Side-chain changes in a nanobody against redox-active disulfide protein 2

The starting design was a nanobody (VHH) modelled against redox-active disulfide protein 2 from Bacillota. Every structure and binding outcome described here came from computation, not from experiment.

Target sequence: MNRVYKVLGSGCAKCQKLEENLKEALSQNGENAEVEHVTDFAEIARYGVMSTPALVVDENVVSMGKVLTVDEIKNII

Starting nanobody: QVQLVESGGGLVQPGGSLRLSCAASGFTSAGLILLDMGWFRQAPGQGLEAVAAINLRRGTLYYADSVKGRFTISRDNSKNTLYLQMNSLRAEDTAVYYCAAEAVSEEDPDTYYIYWGQGTLVTVSS

Computed backbone of the complex, before any changes:
Amino acid sequence: MNRVYKVLGSGCAKCQKLEENLKEALSQNGENAEVEHVTDFAEIARYGVMSTPALVVDENVVSMGKVLTVDEIKNII
Amino acid sequence: QVQLVESGGGLVQPGGSLRLSCAASGFTSAGLILLDMGWFRQAPGQGLEAVAAINLRRGTLYYADSVKGRFTISRDNSKNTLYLQMNSLRAEDTAVYYCAAEAVSEEDPDTYYIYWGQGTLVTVSS
């Protein structure tokens, strides 16, 4: 397991759905990766995002303000 | 128009004190509910560091280890203003300090935004 994925958001329904879609995309790709859900405002804001949910891959913000579908995630990761 | 306006920065000697203010306006008229507010800082050539934050509903506080015991975050409920009292300032506290706020849309309560002020410079130098 080489990559760390983070979902940034306060635990809202959109954040949960993004996390579910991320885990499914990783499963479909056969990637056994670490997934973390970051809910703390101080930590979320440190990434400089303007809206949540946001997706972070190895410390790089790759999406913000939307719930990516499984297919969209697979195209990004 | 949603706005965060910082003030109170300046030049101060080591061991000195400053009080930063952040006035928040326009959130209610934009249909937004403030959830959290905080102070962040960035020294030249460095990343953004969280300094202190407050959850406005629960009143819980966060402080970075580097500022505990020296800085105090507080809020004036009547004026919608966030403060950072900075005591025992050190050269390593030199940075641009930003106010930030997390807000949620009343009409879509799963939609969260983070708003930022323009920053106020704090220089701690002999």

Numbering runs sequentially along each chain, without an antibody scheme. The binder gathered around a target helix bearing Phe41, Ala42 and Ala45, using framework residues Phe40, Ala50 and Trp116 alongside Asp36 of CDR1, Ala53 and Tyr62 of CDR2, and Glu102 of CDR3. Further along CDR3, Tyr112 and Ile114 formed backbone hydrogen bonds with target loop residues Thr52 and Met50, respectively, while Asp108, Asp110 and Thr111 met target Lys14. Each variant was made from the best design so far, called the baseline.

1. With methionine in place of Ala100 in CDR3, the binder's predicted affinity fell sharply. The alanine had only grazed target Phe41, and the variant could not be placed reliably on the target. The longer side chain may have lacked room.

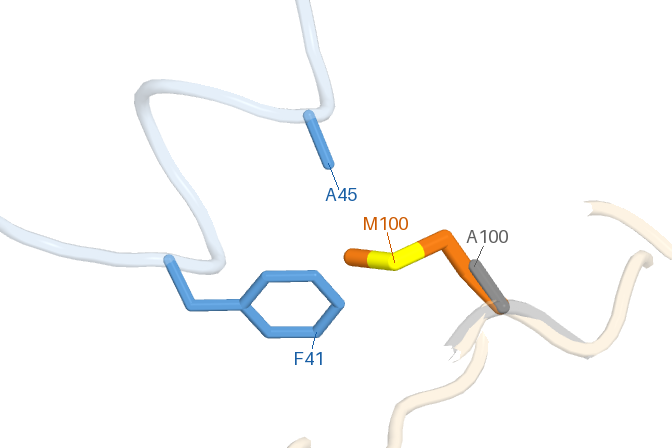
Methionine in place of Ala100, laid onto the baseline pose near target Phe41 and Ala45, with the old side chain gray, the new one orange and target residues blue. In every panel, a dashed line is a polar contact in that particular model; a bond that most other predictions lack is treated as absent in the text.

2. Next to the baseline, the variant with valine in place of Ala53 was predicted to bind about equally well. This CDR2 position kept target Phe41 and reached Ala42, while binder Ile114 also met Phe41. The extra contacts brought no clear benefit, so alanine stayed.

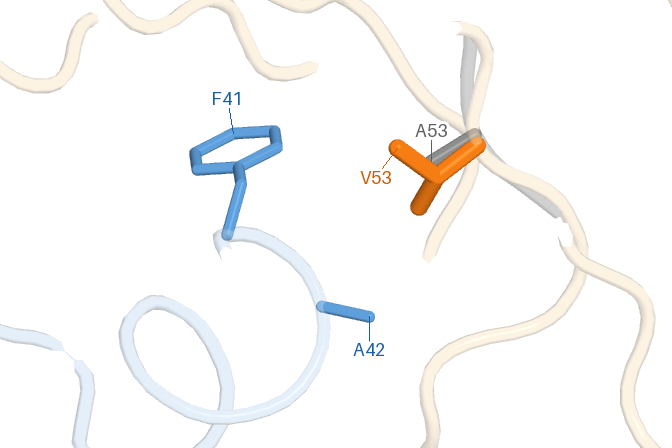
Valine in place of Ala53, beside target Phe41 and Ala42.

3. Introducing valine in place of Asp110 gave looser predicted binding. Both CDR3 residues rested against target Lys14, and binder Ile114 gained contacts with target Phe41 and Val49. Removing a negative charge beside the lysine plausibly outweighed those gains.

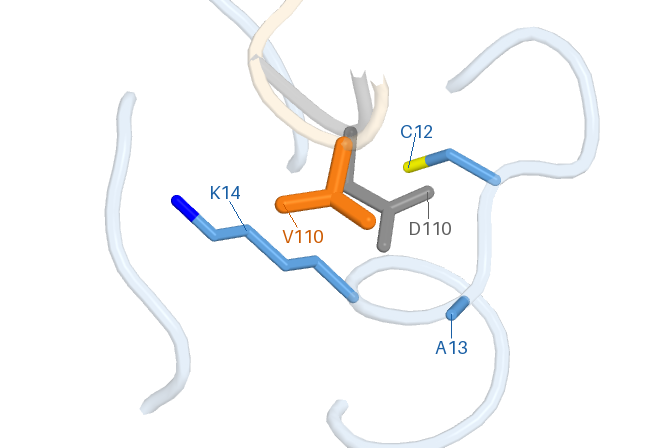
Valine in place of Asp110, near target Cys12, Ala13 and Lys14.

4. With proline in place of Gly38 and leucine in place of Ala101, computed affinity moved far downward. The original residues, in CDR1 and CDR3, had only brushed target Phe41, and no dependable binding arrangement emerged. Proline restricts the backbone and leucine adds bulk, so either could have been responsible.

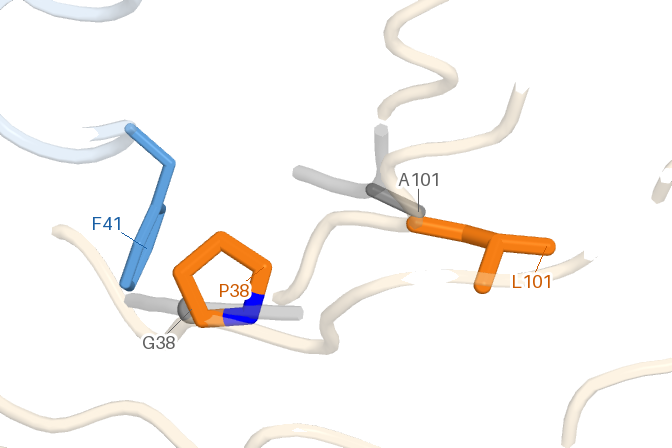
Proline in place of Gly38 and leucine in place of Ala101, near target Phe41.

5. When the binder carried tryptophan in place of both Glu102 and Asp110, its predicted affinity fell. Glu102 had hydrogen-bonded to target Ser10 and touched Phe41; tryptophan lost the bond but spread across target Gly9, Ser10, Phe41, Ile44 and Thr52. Binder Trp110 stayed against target Lys14 and added a backbone hydrogen bond. Broader contact apparently did not make up for losing two acidic groups.

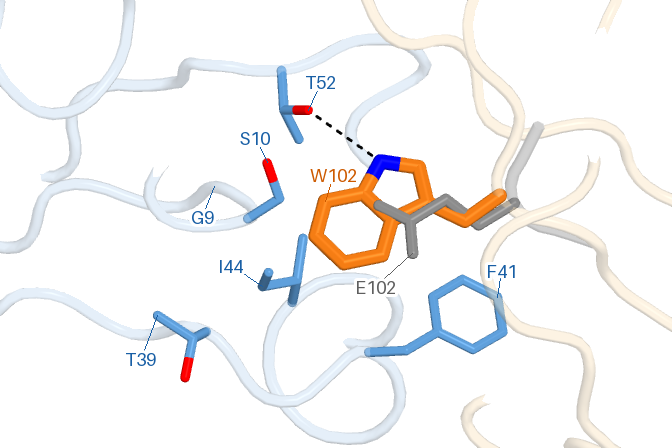
Tryptophan in place of Glu102, among target Gly9, Ser10, Phe41, Ile44 and Thr52.

6. Compared with the baseline, the variant with glutamine in place of Asp108 bound about as well in the model. The salt bridge to target Lys14 disappeared, and glutamine found no lasting partner, suggesting that this ion pair contributed little. The change was not kept.

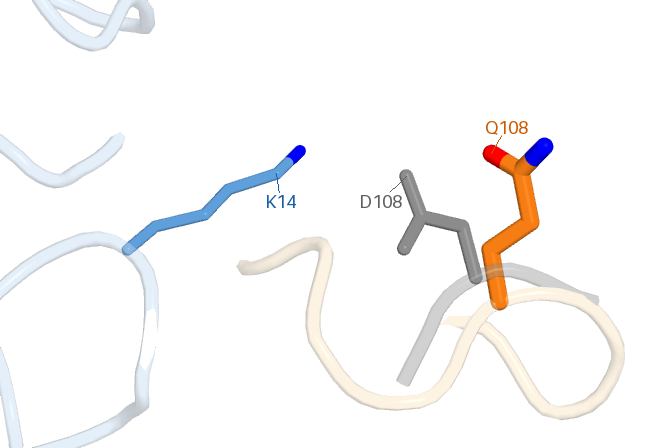
Glutamine in place of Asp108, near target Lys14.

7. Putting alanine in place of Thr28 left predicted binding essentially steady. Neither residue at this CDR1 position made sustained contact with the target, and the starting design remained the baseline.

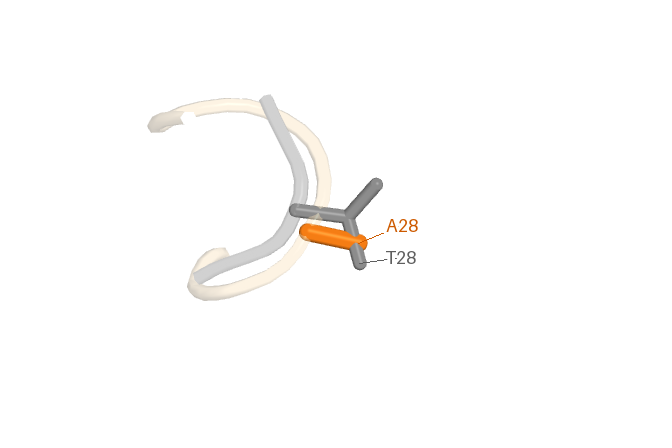
Alanine in place of Thr28, with no target residue close enough to draw.

8. With histidine in place of Tyr112, modelled affinity moved upward. The backbone bond to target Thr52 survived, and simple contact with target Ser10 became a hydrogen bond, while binder Glu102 lost its own bond to that serine. Binder Leu48, Asp110 and Ile114 gained contacts with target Arg46, Cys12 and Val49, respectively. The smaller polar ring may have let the surfaces settle closer. This variant became the baseline.

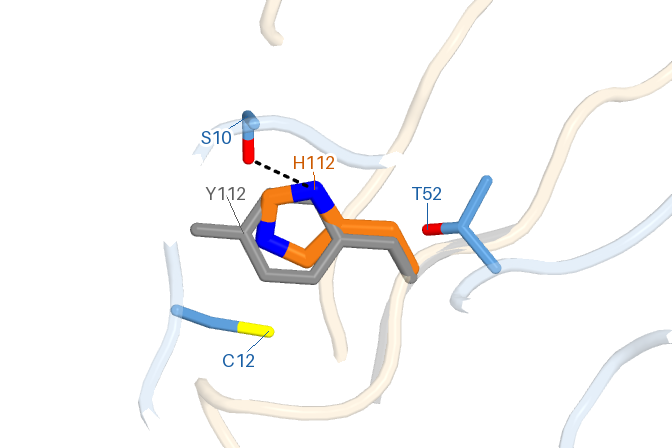
Histidine in place of Tyr112, beside target Ser10, Cys12 and Thr52.

9. Given phenylalanine in place of Ala53 and tyrosine in place of His112, the binder's predicted affinity dropped steeply. Ala53 had touched target Phe41, and His112 had bonded to target Ser10 and Thr52, but the variant's placement was too uncertain to assign new contacts. The pair undid the previous improvement and added bulk beside the helix, and this comparison alone could not separate those effects.

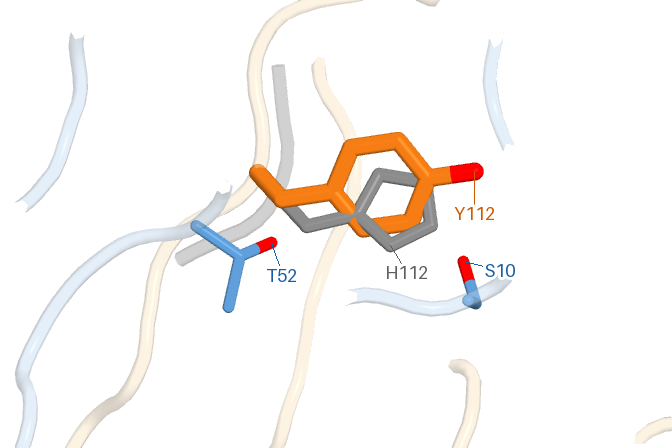
Tyrosine in place of His112, laid onto the baseline pose near target Ser10 and Thr52.

10. Against the baseline, the variant with only phenylalanine in place of Ala53 was predicted to bind far worse. The ring reached target Phe41 and Ala42, but binder Ala50 and Tyr62 lost Ala42, and binder Leu48 lost target Arg46. Since valine had been tolerated, the larger ring probably wedged the helix away from its neighbours.

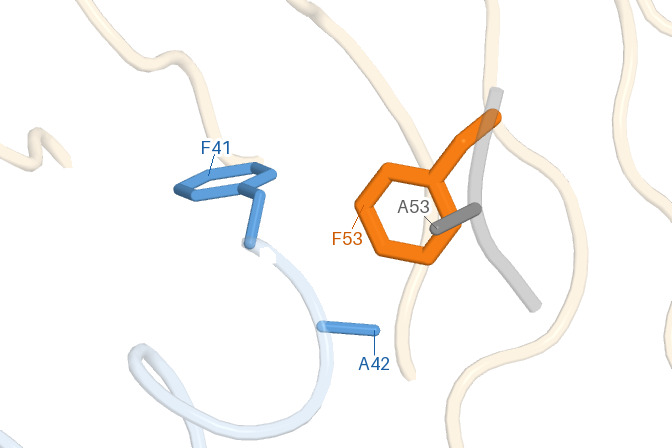
Phenylalanine in place of Ala53, beside target Phe41 and Ala42.

11. Introducing tyrosine in place of Thr111 produced little difference in computed binding. A hydrogen bond to target Lys14 gave way to packing against Lys14, Pro53 and Gly65. Binder Asp108 lost its salt bridge, and Asp110 and Ile114 lost target Cys12 and Val49, respectively. Gains and losses seemed to cancel, and threonine stayed.

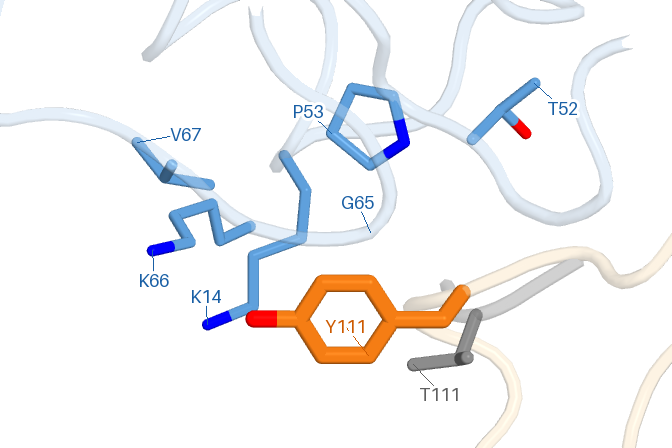
Tyrosine in place of Thr111, near target Lys14, Pro53 and Gly65.

12. With histidine in place of Asp36, predicted affinity moved higher. Both CDR1 residues lay against target Phe41, but a largely neutral ring plausibly suited that aromatic neighbour better than a carboxylate did. Binder Ile114 lost target Val49, and His112 lost its hydrogen bond to target Ser10, so that bond appeared dispensable. The new baseline carried both histidines.

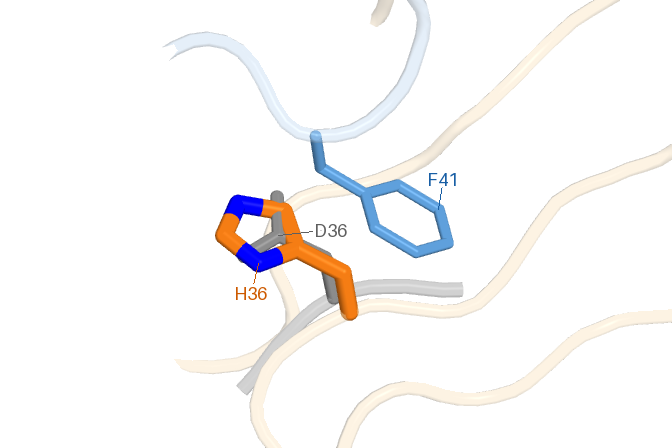
Histidine in place of Asp36, beside target Phe41.

13. When this baseline carried alanine in place of Thr28, its expected affinity held roughly steady. As before, neither residue engaged the target, and the change was dropped.

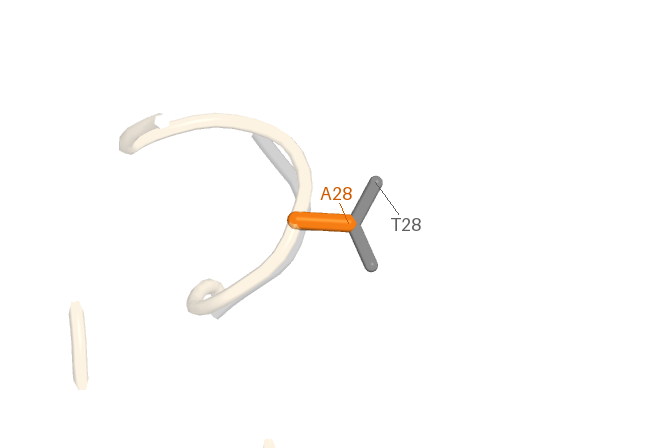
Alanine in place of Thr28, with no target residue within drawing range.

14. Next to the baseline, the variant with serine in place of Thr60 was predicted to bind similarly. This CDR2 position had no persistent target contact with or without its methyl group, and threonine was retained.

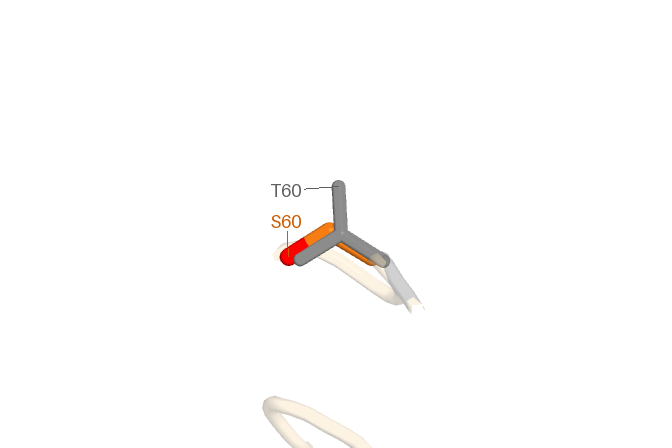
Serine in place of Thr60, with no target residue near enough to show.

15. Introducing methionine in place of Ala101 and glycine in place of Ala103 gave tighter predicted binding. Neither position held a steady target contact before or after, although binder Trp116 gained target Gly48. The contacts offered little explanation; an adjustment in CDR3 shape was one possibility. Both changes entered the baseline, with their separate contributions unknown.

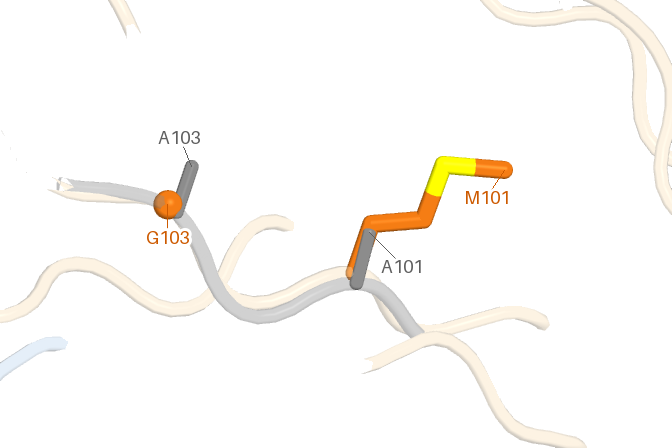
Methionine in place of Ala101 and glycine in place of Ala103, with no target residue close enough to draw.

16. With tryptophan in place of Asp108, computed affinity moved sharply downward. The salt bridge to target Lys14 vanished, tryptophan found no stable contact, and binder Asp110 lost target Cys12. Glutamine had removed the same bridge harmlessly in an earlier baseline, so the bulky ring disturbing the loop seemed a likelier cause than lost charge alone.

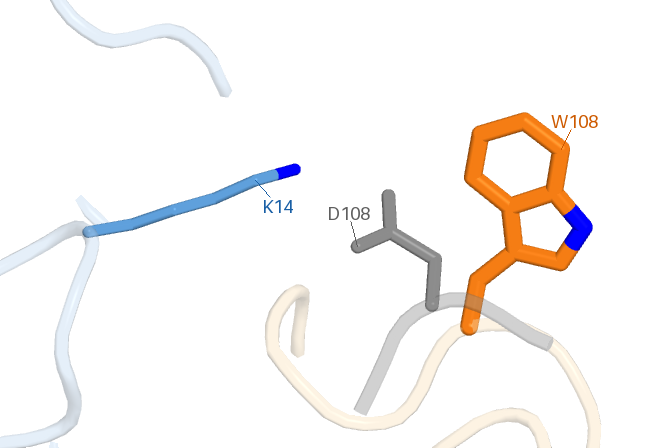
Tryptophan in place of Asp108, near target Lys14.

17. When the binder carried asparagine in place of His112 and leucine in place of Ile114, its predicted affinity fell a long way. Both backbone bonds persisted, as did packing against target Ala45 and Met50; only binder Trp116's contact with target Gly48 disappeared. That hardly explained so large a loss, which could have reflected side-chain shape at either position.

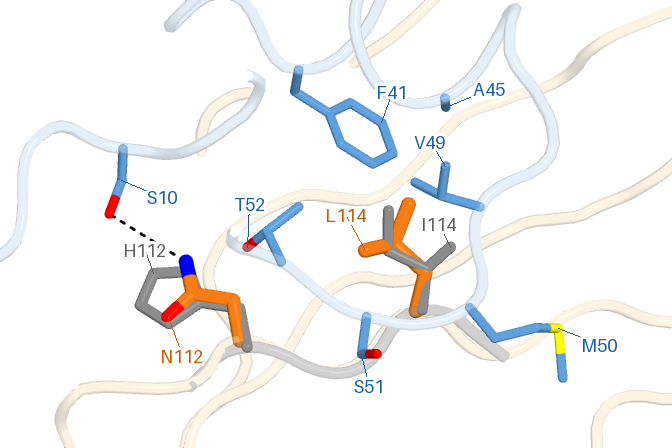
Asparagine in place of His112 and leucine in place of Ile114, near target Ser10, Ala45, Met50 and Thr52.

18. Relative to the baseline, the variant with valine in place of Ile114 was predicted to bind worse. Valine preserved the backbone bond and packing with target Met50 but no longer reached Ala45. Isoleucine's extra carbon apparently helped span the target's loop and helix.

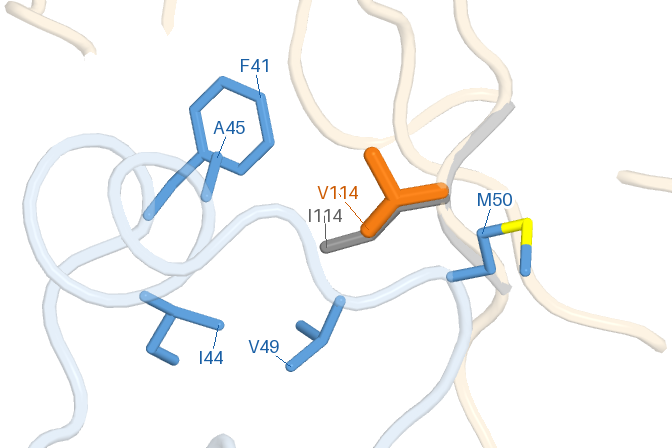
Valine in place of Ile114, near target Phe41, Ala45 and Met50.

19. Introducing alanine in place of Thr28 and methionine in place of Glu102 loosened predicted binding. Binder position 28 remained out of contact, and methionine touched target Phe41 just as glutamate had. Because the alanine change had twice been neutral alone, methionine was the likelier cause, though the contacts did not show why.

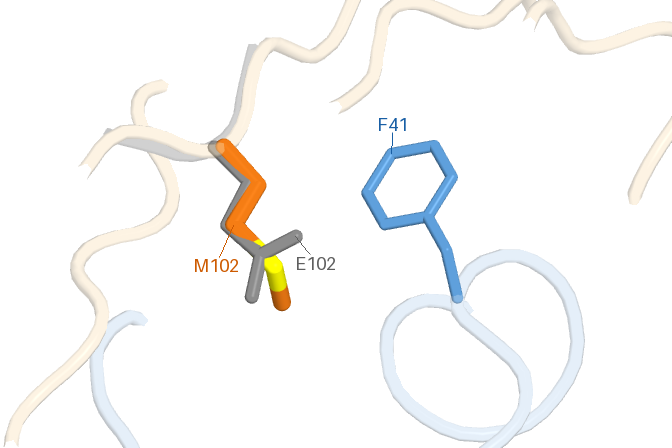
Methionine in place of Glu102, beside target Phe41.

The best design overall was variant 15, with histidine in place of both Asp36 and Tyr112, methionine in place of Ala101 and glycine in place of Ala103. It was predicted to bind far better than the start. Its confidently modelled interface also included binder Tyr113 against target Ser51 and a hydrogen bond from binder Trp116 to the backbone of target Val49.

Final nanobody: QVQLVESGGGLVQPGGSLRLSCAASGFTSAGLILLHMGWFRQAPGQGLEAVAAINLRRGTLYYADSVKGRFTISRDNSKNTLYLQMNSLRAEDTAVYYCAMEGVSEEDPDTHYIYWGQGTLVTVSS

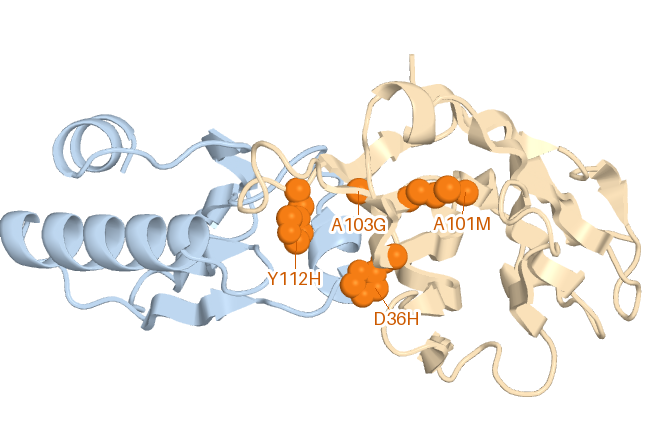
The final complex, with the target pale blue, the binder pale orange and side chains that differ from the start shown as orange spheres.

The predictions favored a binder that enclosed the target helix at Phe41, Ala42 and Ala45 while pairing its CDR3 backbone with target Met50 and Thr52. On the binder, that meant histidine at 36, a small residue such as alanine or valine at 53, histidine rather than tyrosine at 112, and isoleucine's reach at 114, supported by the aromatic Phe40, Tyr62 and Trp116. Met101 and Gly103 were favored as a pair, apparently indirectly. Replacing binder Asp110, beside target Lys14, was disfavored, as was replacing Glu102, although the latter was only tested alongside other changes. The predictions also argued against large side chains at binder positions 53, 100 and 108, and against combining Pro38 with Leu101 or Asn112 with Leu114. Added contacts alone were a poor guide to predicted affinity.